Engineer: The starting design is a nanobody against a peroxiredoxin from Pseudomonadota.

Target: MNDGGADTAPNPMQLMLSALGACTAITLHMYAGRKQWPLSHVDVDLQLNPEGKPADANQITRSITLHGELDDEQRQRLLQIANACPVHKLLEGKVSIPTALTEAAQA

Starting nanobody: QVQLQESGGGLVQAGGSLRLSCKASGISDSVFEFTWYRQAPGKERELVALILDNGGSYTVDSVKGRFTISRDNVQNTVYLEMNNLKPEDTAVYYCNAEASRTGKEYWGQGTQVTVSS

Structure prediction before any mutation:
């Protein structure tokens, strides 16, 4: 979150990226915890279209730093698990957003 | 006792489809993680896909878009939908299940998938 003058709220795209970051970190901590692997802290850096928007898709780059005394197999599995988080799956998939107006309740 | 039984393998022509199932019977615990592996002759066993009890899933790049993993928590069964099969998908496919509370892992005996050209 940037600390800048009059705008103190993240924009909607930043909120979406934060949801993915949180999902990533929560999923990694839950997985490592269940495996009793020594994951102490996870840093997740997310950028939307850092090279500019591709013609046919958006790109979100996700950089993960795993802190702890983890071996190479544990790190590889945690990378795979990061791709398994539910928000990641939602963003990768087909999404339909049926939309309608509703009436306000009358007193 | 706990038994994992794969089914759905067989011989199919390239471009065809198969649906593998693996039922975990005898587990009194819930299953935290189901994993599909495969092993071709003369090669090391490799990860194909995994699915967690929260519904999160991962599929390796070589089969992404062609294979889909899913699970039925009531039946303690994992599925692998395999579409647009290629000869290089020929292998014995194994399922693995890890119980949530105990952390014990169980392996199936494997099911042969053969894709002819």
């Amino acid at each position: 979150m940037n600390d800048g003058g009059a705008d103190t709220a993240p924009n909607p795209m930043q909120l979406m990226l934060s949801a993915l970051g949180a999902c990533t970190a929560i999923t990694l901590h839950m997985y490592a915890g269940r495996k009793q692997w020594p994951l102490s802290h996870v840093d997740v850096d997310l950028q939307l279209n850092p090279e500019g928007k591709p013609a046919d898709a958006n790109q979100i780059t996700r950089s993960i730093t795993l802190h702890g005394e983890l071996d190479d197999e544990q790190r590889q599995r945690l990378l795979q698990i990061a791709n398994a988080c539910p928000v990641h799956k939602l963003l990768e998939g087909k999404v339909s957003i049926p939309t309608a107006l509703t009436e306000a309740a009358q007193a | 006792q706990v038994q994992l039984q794969e089914s759905g393998g067989g011989l199919v022509q390239a471009g065809g489809s198969l649906r593998l199932s693996c039922k975990a019977s005898g587990i009194s615990d819930s299953v935290f993680e189901f994993t599909w592996y495969r092993q071709a002759p003369g090669k090391e066993r490799e990860l194909v896909a995994l699915i967690l009890d929260n519904g999160g899933s991962y599929t390796v790049d070589s089969v992404k878009g062609r294979f889909t993993i899913s699970r039925d928590n009531v039946q303690n069964t994992v599925y692998l939908e395999m579409n647009n099969l290629k000869p290089e998908d020929t292998a014995v496919y194994y399922c693995n299940a890890e119980a949530s509370r105990t952390g014990k892992e169980y392996w199936g005996q494997g099911t042969q998938v053969t894709v002819s050209s």

How does it sit?

Analyst: Against a helical surface. All structures and binding outcomes here are predictions, not measurements. Numbering runs sequentially along each chain, without an antibody scheme.

The binder's F32, L50, L52 and Y58 cover a patch that includes target Y31, I81 and A84, while its E33, D53 and E98 pair with the target's basic R34, K35 and R77. The framework helps too: binder Y37, L47 and K64 meet target R77, Q80 and E92, respectively.

Engineer: Does E33K/L52F make it bind better? Binder E33 hydrogen-bonds to target Y31 and forms salt bridges with K35 and R77, while binder L52 rests on Y31 and I81.

Analyst: No, predicted binding is far worse. The lysine still touches target Y31 but loses the hydrogen bond and salt bridges. The phenylalanine adds target A84, and other polar contacts rearrange. Placing a positive charge among basic residues is the likely problem, though the mutations aren't separated.

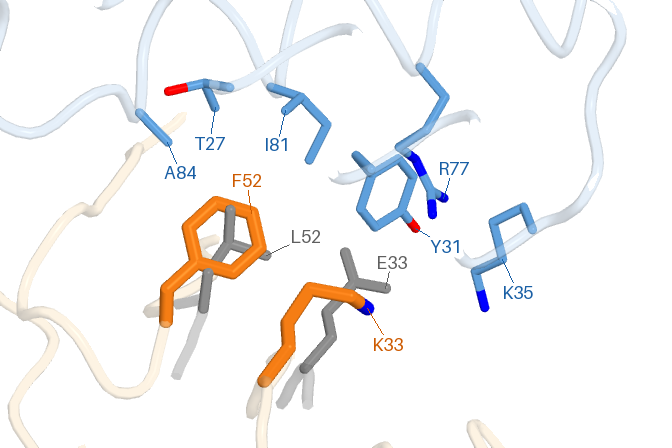
E33K/L52F near target Y31, K35, R77 and I81, with old side chains gray, new ones orange and target residues blue. Dashes in these pictures mark polar contacts in a single prediction; the text counts only contacts that most of the models share.

Engineer: Before I order F32Q/S57K, does it hurt? Binder F32 lies against target Y31 and R34, and binder S57 shares a backbone hydrogen bond with A84.

Analyst: Yes, modelled binding suffers. The lysine keeps that backbone bond, but the glutamine retains only target R34. Losing ring contact with Y31 may be the cost, although the lysine could contribute.

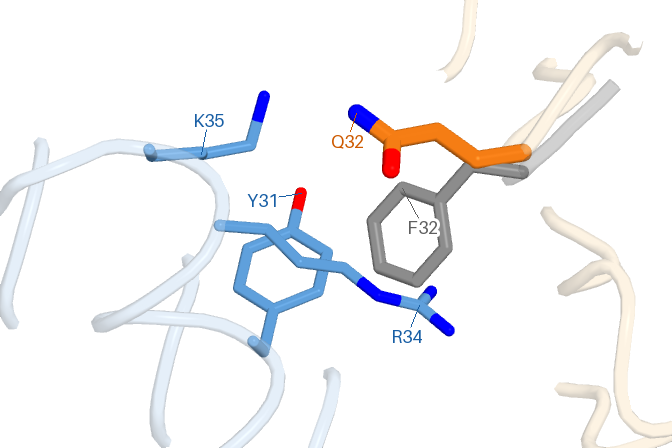
F32Q beside target Y31, R34 and K35.

Engineer: How does L50R/Y58R alter recognition? Binder L50 contacts target R77 and I81, and binder Y58 covers Q80, N83 and A84.

Analyst: Predicted recognition worsens sharply. No reliable placement emerges, so there are no new contacts to interpret. Added positive charge near target R77 is a plausible cause.

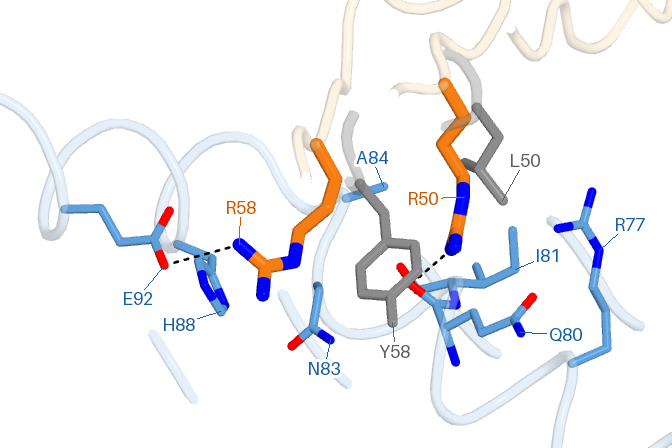
L50R/Y58R with target R77, Q80, I81, N83 and A84.

Engineer: Is binding enhanced by L50F/Y58K, which replaces those same residues?

Analyst: No, it is expected to be greatly diminished. The phenylalanine touches target Q80, I81 and A84 but not R77, and the lysine keeps only N83 and A84. Binder E33 also loses its bridge to target K35. Extra bulk or extra charge could be unsettling the fit.

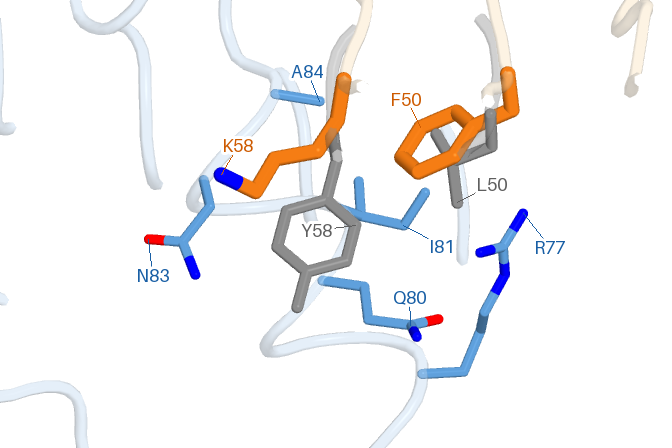
L50F/Y58K near target R77, Q80, I81, N83 and A84.

Engineer: Is complex formation favored or disfavored by S100T? That CDR3 serine only grazes target R34.

Analyst: Neither, according to the prediction. A backbone hydrogen bond to target R34 appears, but perhaps gains little over bonding to water. The starting sequence remains the working design.

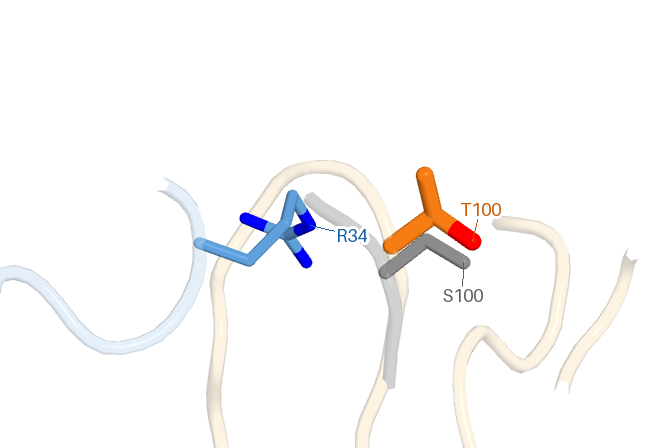
S100T beside target R34.

Engineer: Briefly, what is the consequence of S57I? The serine has that backbone bond to target A84.

Analyst: Essentially no predicted change. The bond disappears, and the isoleucine merely brushes target N83, A84 and K89, suggesting the bond is dispensable.

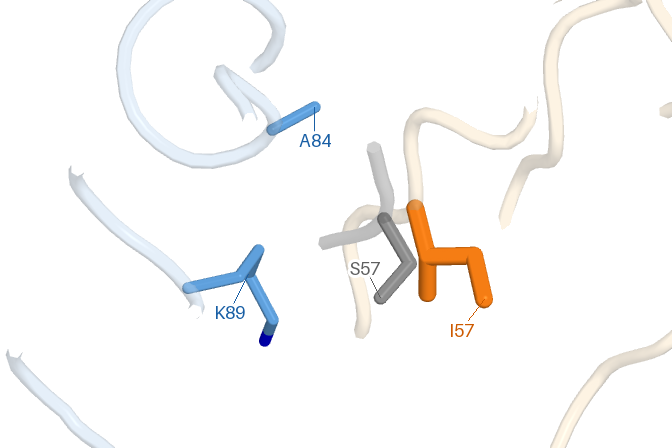
S57I near target A84 and K89.

Engineer: Does F32L/E105Q make it bind better? Binder F32 contacts target Y31 and R34, while E105 in CDR3 hardly reaches K35.

Analyst: No, computed binding is worse. The leucine keeps target R34 but loses Y31, the glutamine stays marginal, and binder E33 loses its bridge to K35. A greasy side chain may not substitute for the ring, though removing an acid could also matter.

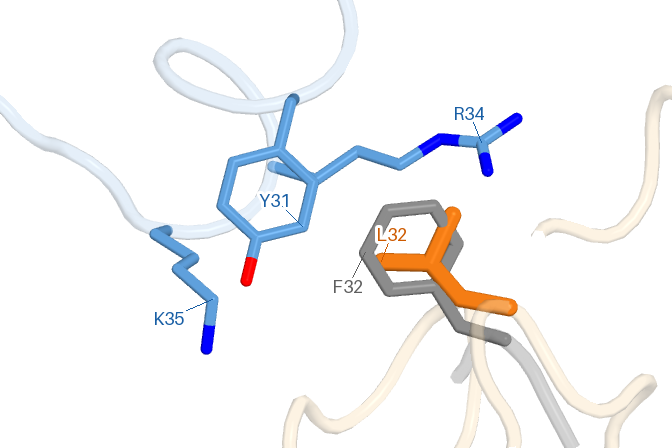
F32L beside target Y31, R34 and K35.

Engineer: Would L50I/S57W hurt? The leucine sits against target R77 and I81, and the serine's backbone bonds to A84.

Analyst: No, it is predicted to help, and becomes the working design. The isoleucine keeps both contacts, while the tryptophan trades the backbone bond for contact with target K89. An indole can lie well along a lysine, and a branched residue may fit position 50 more snugly, but neither can be credited alone.

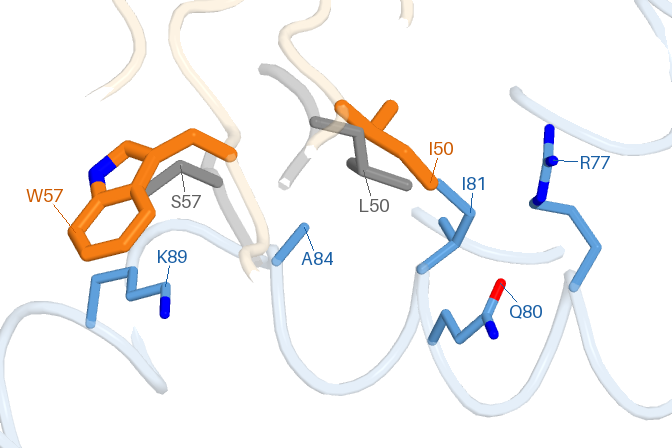
L50I/S57W with target R77, Q80, I81, A84 and K89.

Engineer: How does Y58K alter recognition by that design? The tyrosine now rests on target Q80 and N83.

Analyst: Modelled recognition becomes much worse. The binder adopts a different pose, where the lysine has no lasting contact with the target. This mutation stands alone, suggesting that this uncharged patch poorly accommodates a long, positive side chain.

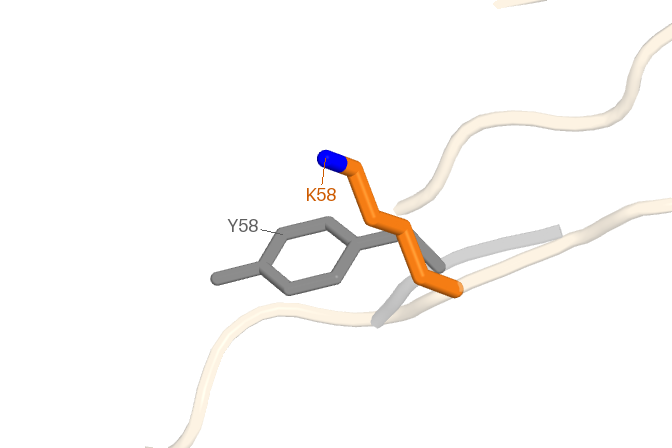
Y58K, with the old binder laid onto the new pose and no target residue close enough to draw.

Engineer: Is binding enhanced by L52D/G56N? Binder L52 contacts target Y31 and I81, and binder G56 just skims A84.

Analyst: No, predicted binding falls steeply. The aspartate makes no consistent contact, and the asparagine only skims target A84 and P86. I suspect the aspartate, since burying a charge against a hydrophobic patch is costly, but the pair doesn't isolate it.

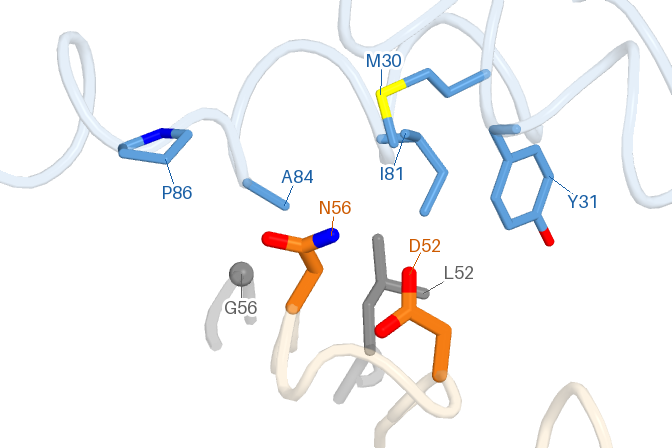
L52D/G56N near target M30, Y31, I81, A84 and P86.

Engineer: Does F32V/E105H favor or disfavor the complex? Binder F32 now touches target M30 as well as Y31 and R34, and binder E105 still grazes K35.

Analyst: The prediction disfavors it. The valine reaches only target R34, and the histidine remains peripheral. Each replacement of F32 loses Y31 and fares worse, which points to the ring, although each comes with another mutation.

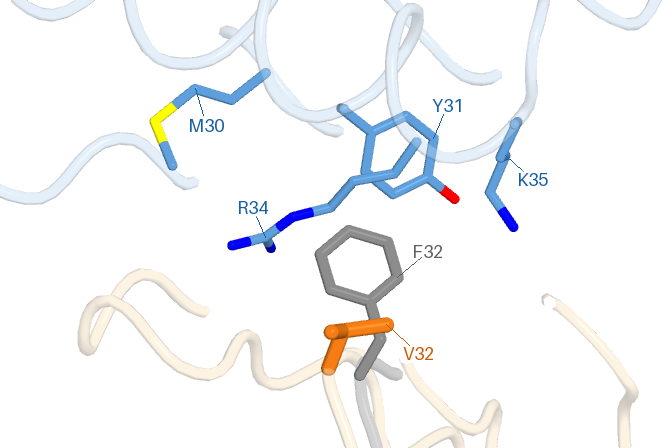
F32V beside target M30, Y31, R34 and K35.

Engineer: In brief, what comes of L52R, replacing the leucine on target Y31 and I81?

Analyst: A large predicted decline. The arginine keeps target Y31 but loses I81, and binder F32 slips off M30. Together with the aspartate result, this suggests the spot dislikes charge of either sign.

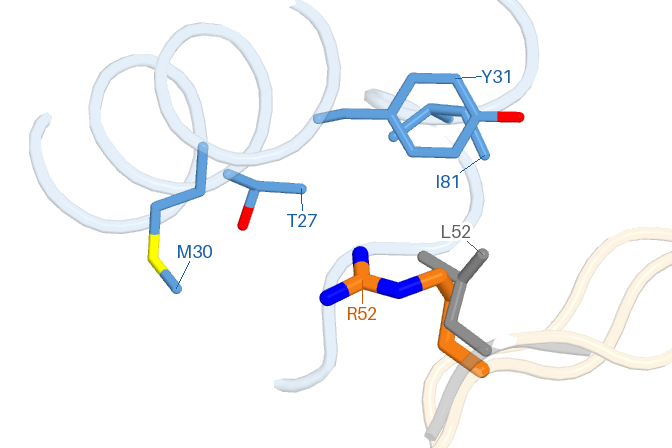
L52R near target T27, M30, Y31 and I81.

Engineer: Does I50D make it bind better? The isoleucine lies against target R77 and I81.

Analyst: No, it is expected to bind worse. The aspartate forms a salt bridge with target R77, but I81 contact goes, as does binder Y37's hydrogen bond to R77. The new ion pair apparently doesn't repay those losses.

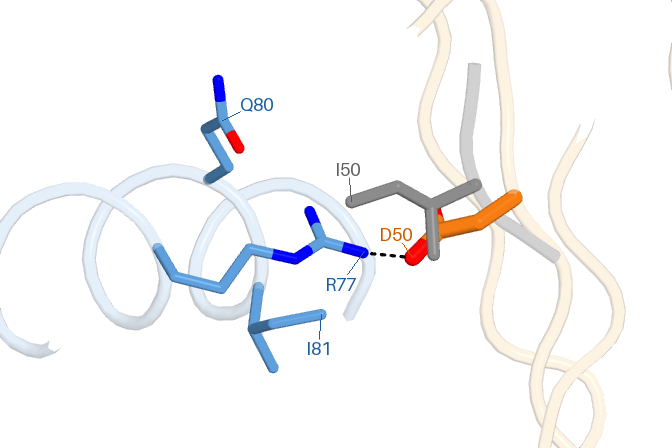
I50D beside target R77, Q80 and I81.

Engineer: Before V31I/W57N goes on the order sheet, does it hurt? The binder's V31 has no stable target contact, and its W57 leans on target K89.

Analyst: No, it is essentially neutral in the prediction, so the working design stays. The isoleucine remains uninvolved, the asparagine brushes target N83, A84 and K89, and binder S100 gains a hydrogen bond to R34. Position 57 looks tolerant, which cautions against crediting tryptophan for the earlier gain.

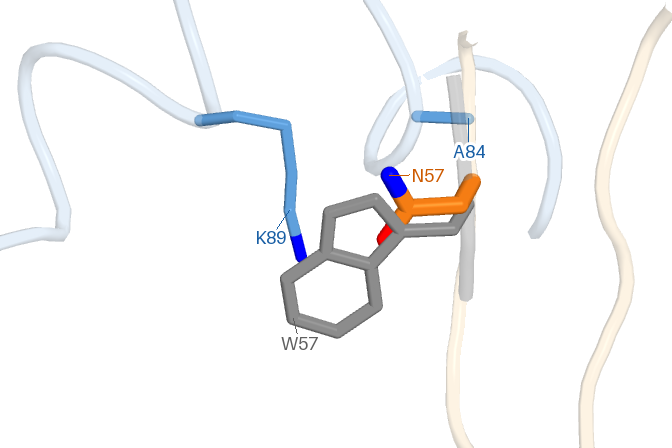
W57N near target A84 and K89.

Engineer: How does Y58T alter recognition? The tyrosine sits on target Q80 and N83.

Analyst: Predicted recognition improves, and Y58T joins the working design. The threonine keeps both contacts and adds target A84. The ring is evidently unnecessary, and a compact, uncharged residue may settle closer to the helix.

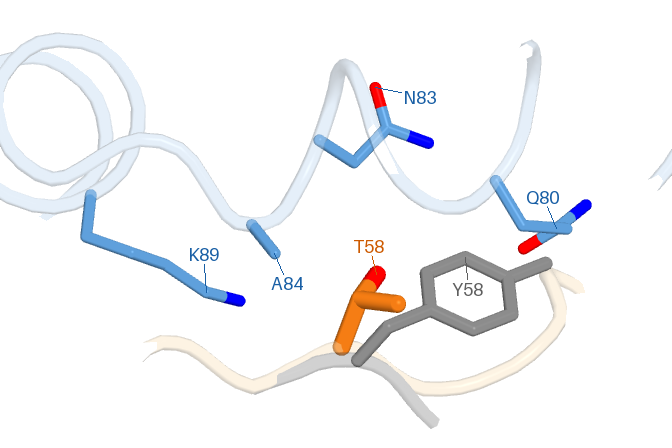
Y58T with target Q80, N83, A84 and K89.

Engineer: Is binding enhanced by I50V/D53E? Binder I50 contacts target R77 and I81, and binder D53 pairs with R34.

Analyst: No, computed binding is diminished. The glutamate preserves the salt bridge, but the valine loses target R77 and scarcely reaches I81. Valine is probably too short, though the longer acid may share the blame.

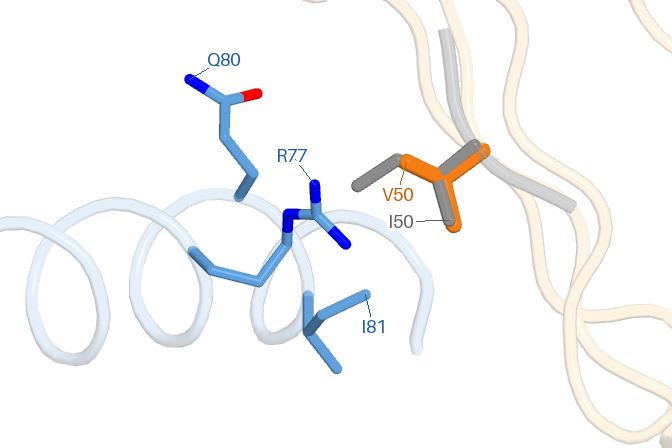
I50V beside target R77, Q80 and I81.

Engineer: Is complex formation favored or disfavored by G56M? The glycine makes only glancing contact with target A84.

Analyst: Favored, by the prediction, so G56M is kept. The methionine settles against target P86. Binder K64 also lies against target E92, and binder F32 exchanges M30 for K35. Covering the proline with a flexible hydrophobic side chain likely explains the gain.

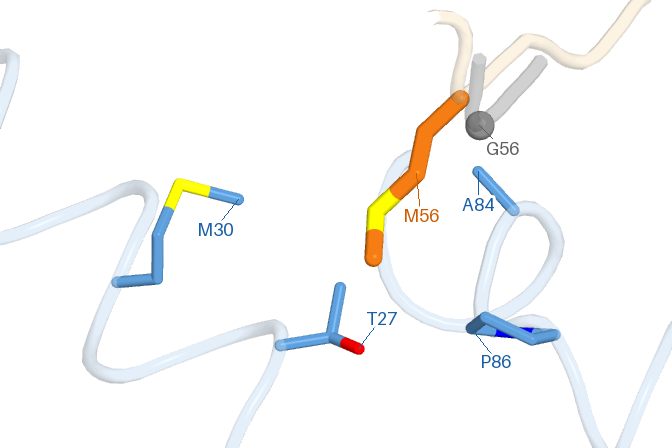
G56M near target T27, M30, A84 and P86.

Engineer: Which design comes out best overall?

Analyst: The one carrying L50I/G56M/S57W/Y58T, all in CDR2. Its predicted binding is far better than the start's, and its modelled interface is confident.

Final nanobody: QVQLQESGGGLVQAGGSLRLSCKASGISDSVFEFTWYRQAPGKERELVAIILDNGMWTTVDSVKGRFTISRDNVQNTVYLEMNNLKPEDTAVYYCNAEASRTGKEYWGQGTQVTVSS

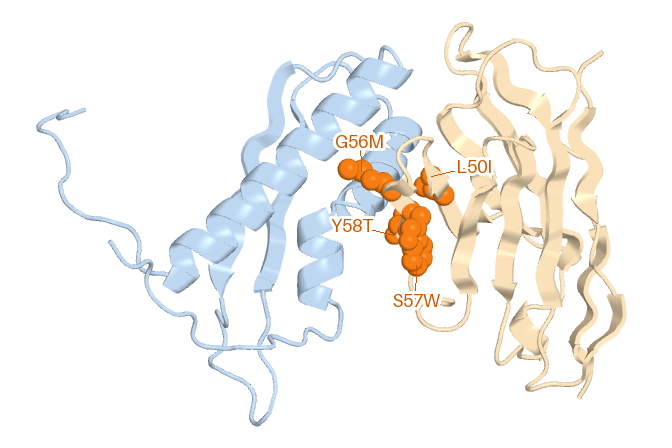
The final complex, with the target pale blue, the binder pale orange and side chains that differ from the start as orange spheres.

Engineer: So what does this target want from a binder?

Analyst: The predictions favor hydrophobic contacts flanked by acids. On the binder, that means an aromatic ring at 32 and leucine at 52 against target Y31, isoleucine at 50 against R77 and I81, and methionine at 56 on P86. Position 58 favors a compact, uncharged threonine against target N83 and A84. Tryptophan at 57 meets target K89, but seems replaceable.

The final model also keeps binder E33, D53 and E98 paired with the target's basic K35, R77 and R34 cluster, along with the framework contacts from binder Y37, L47 and K64. Most of these are not tested individually.

The predictions argue against charge at binder 50 or 52, even with a salt bridge on offer, and against lysine at 58. Less certainly, because the evidence comes from paired mutations, they discourage reversing the charge at 33, removing the ring at 32, and making 50 either bulkier or shorter.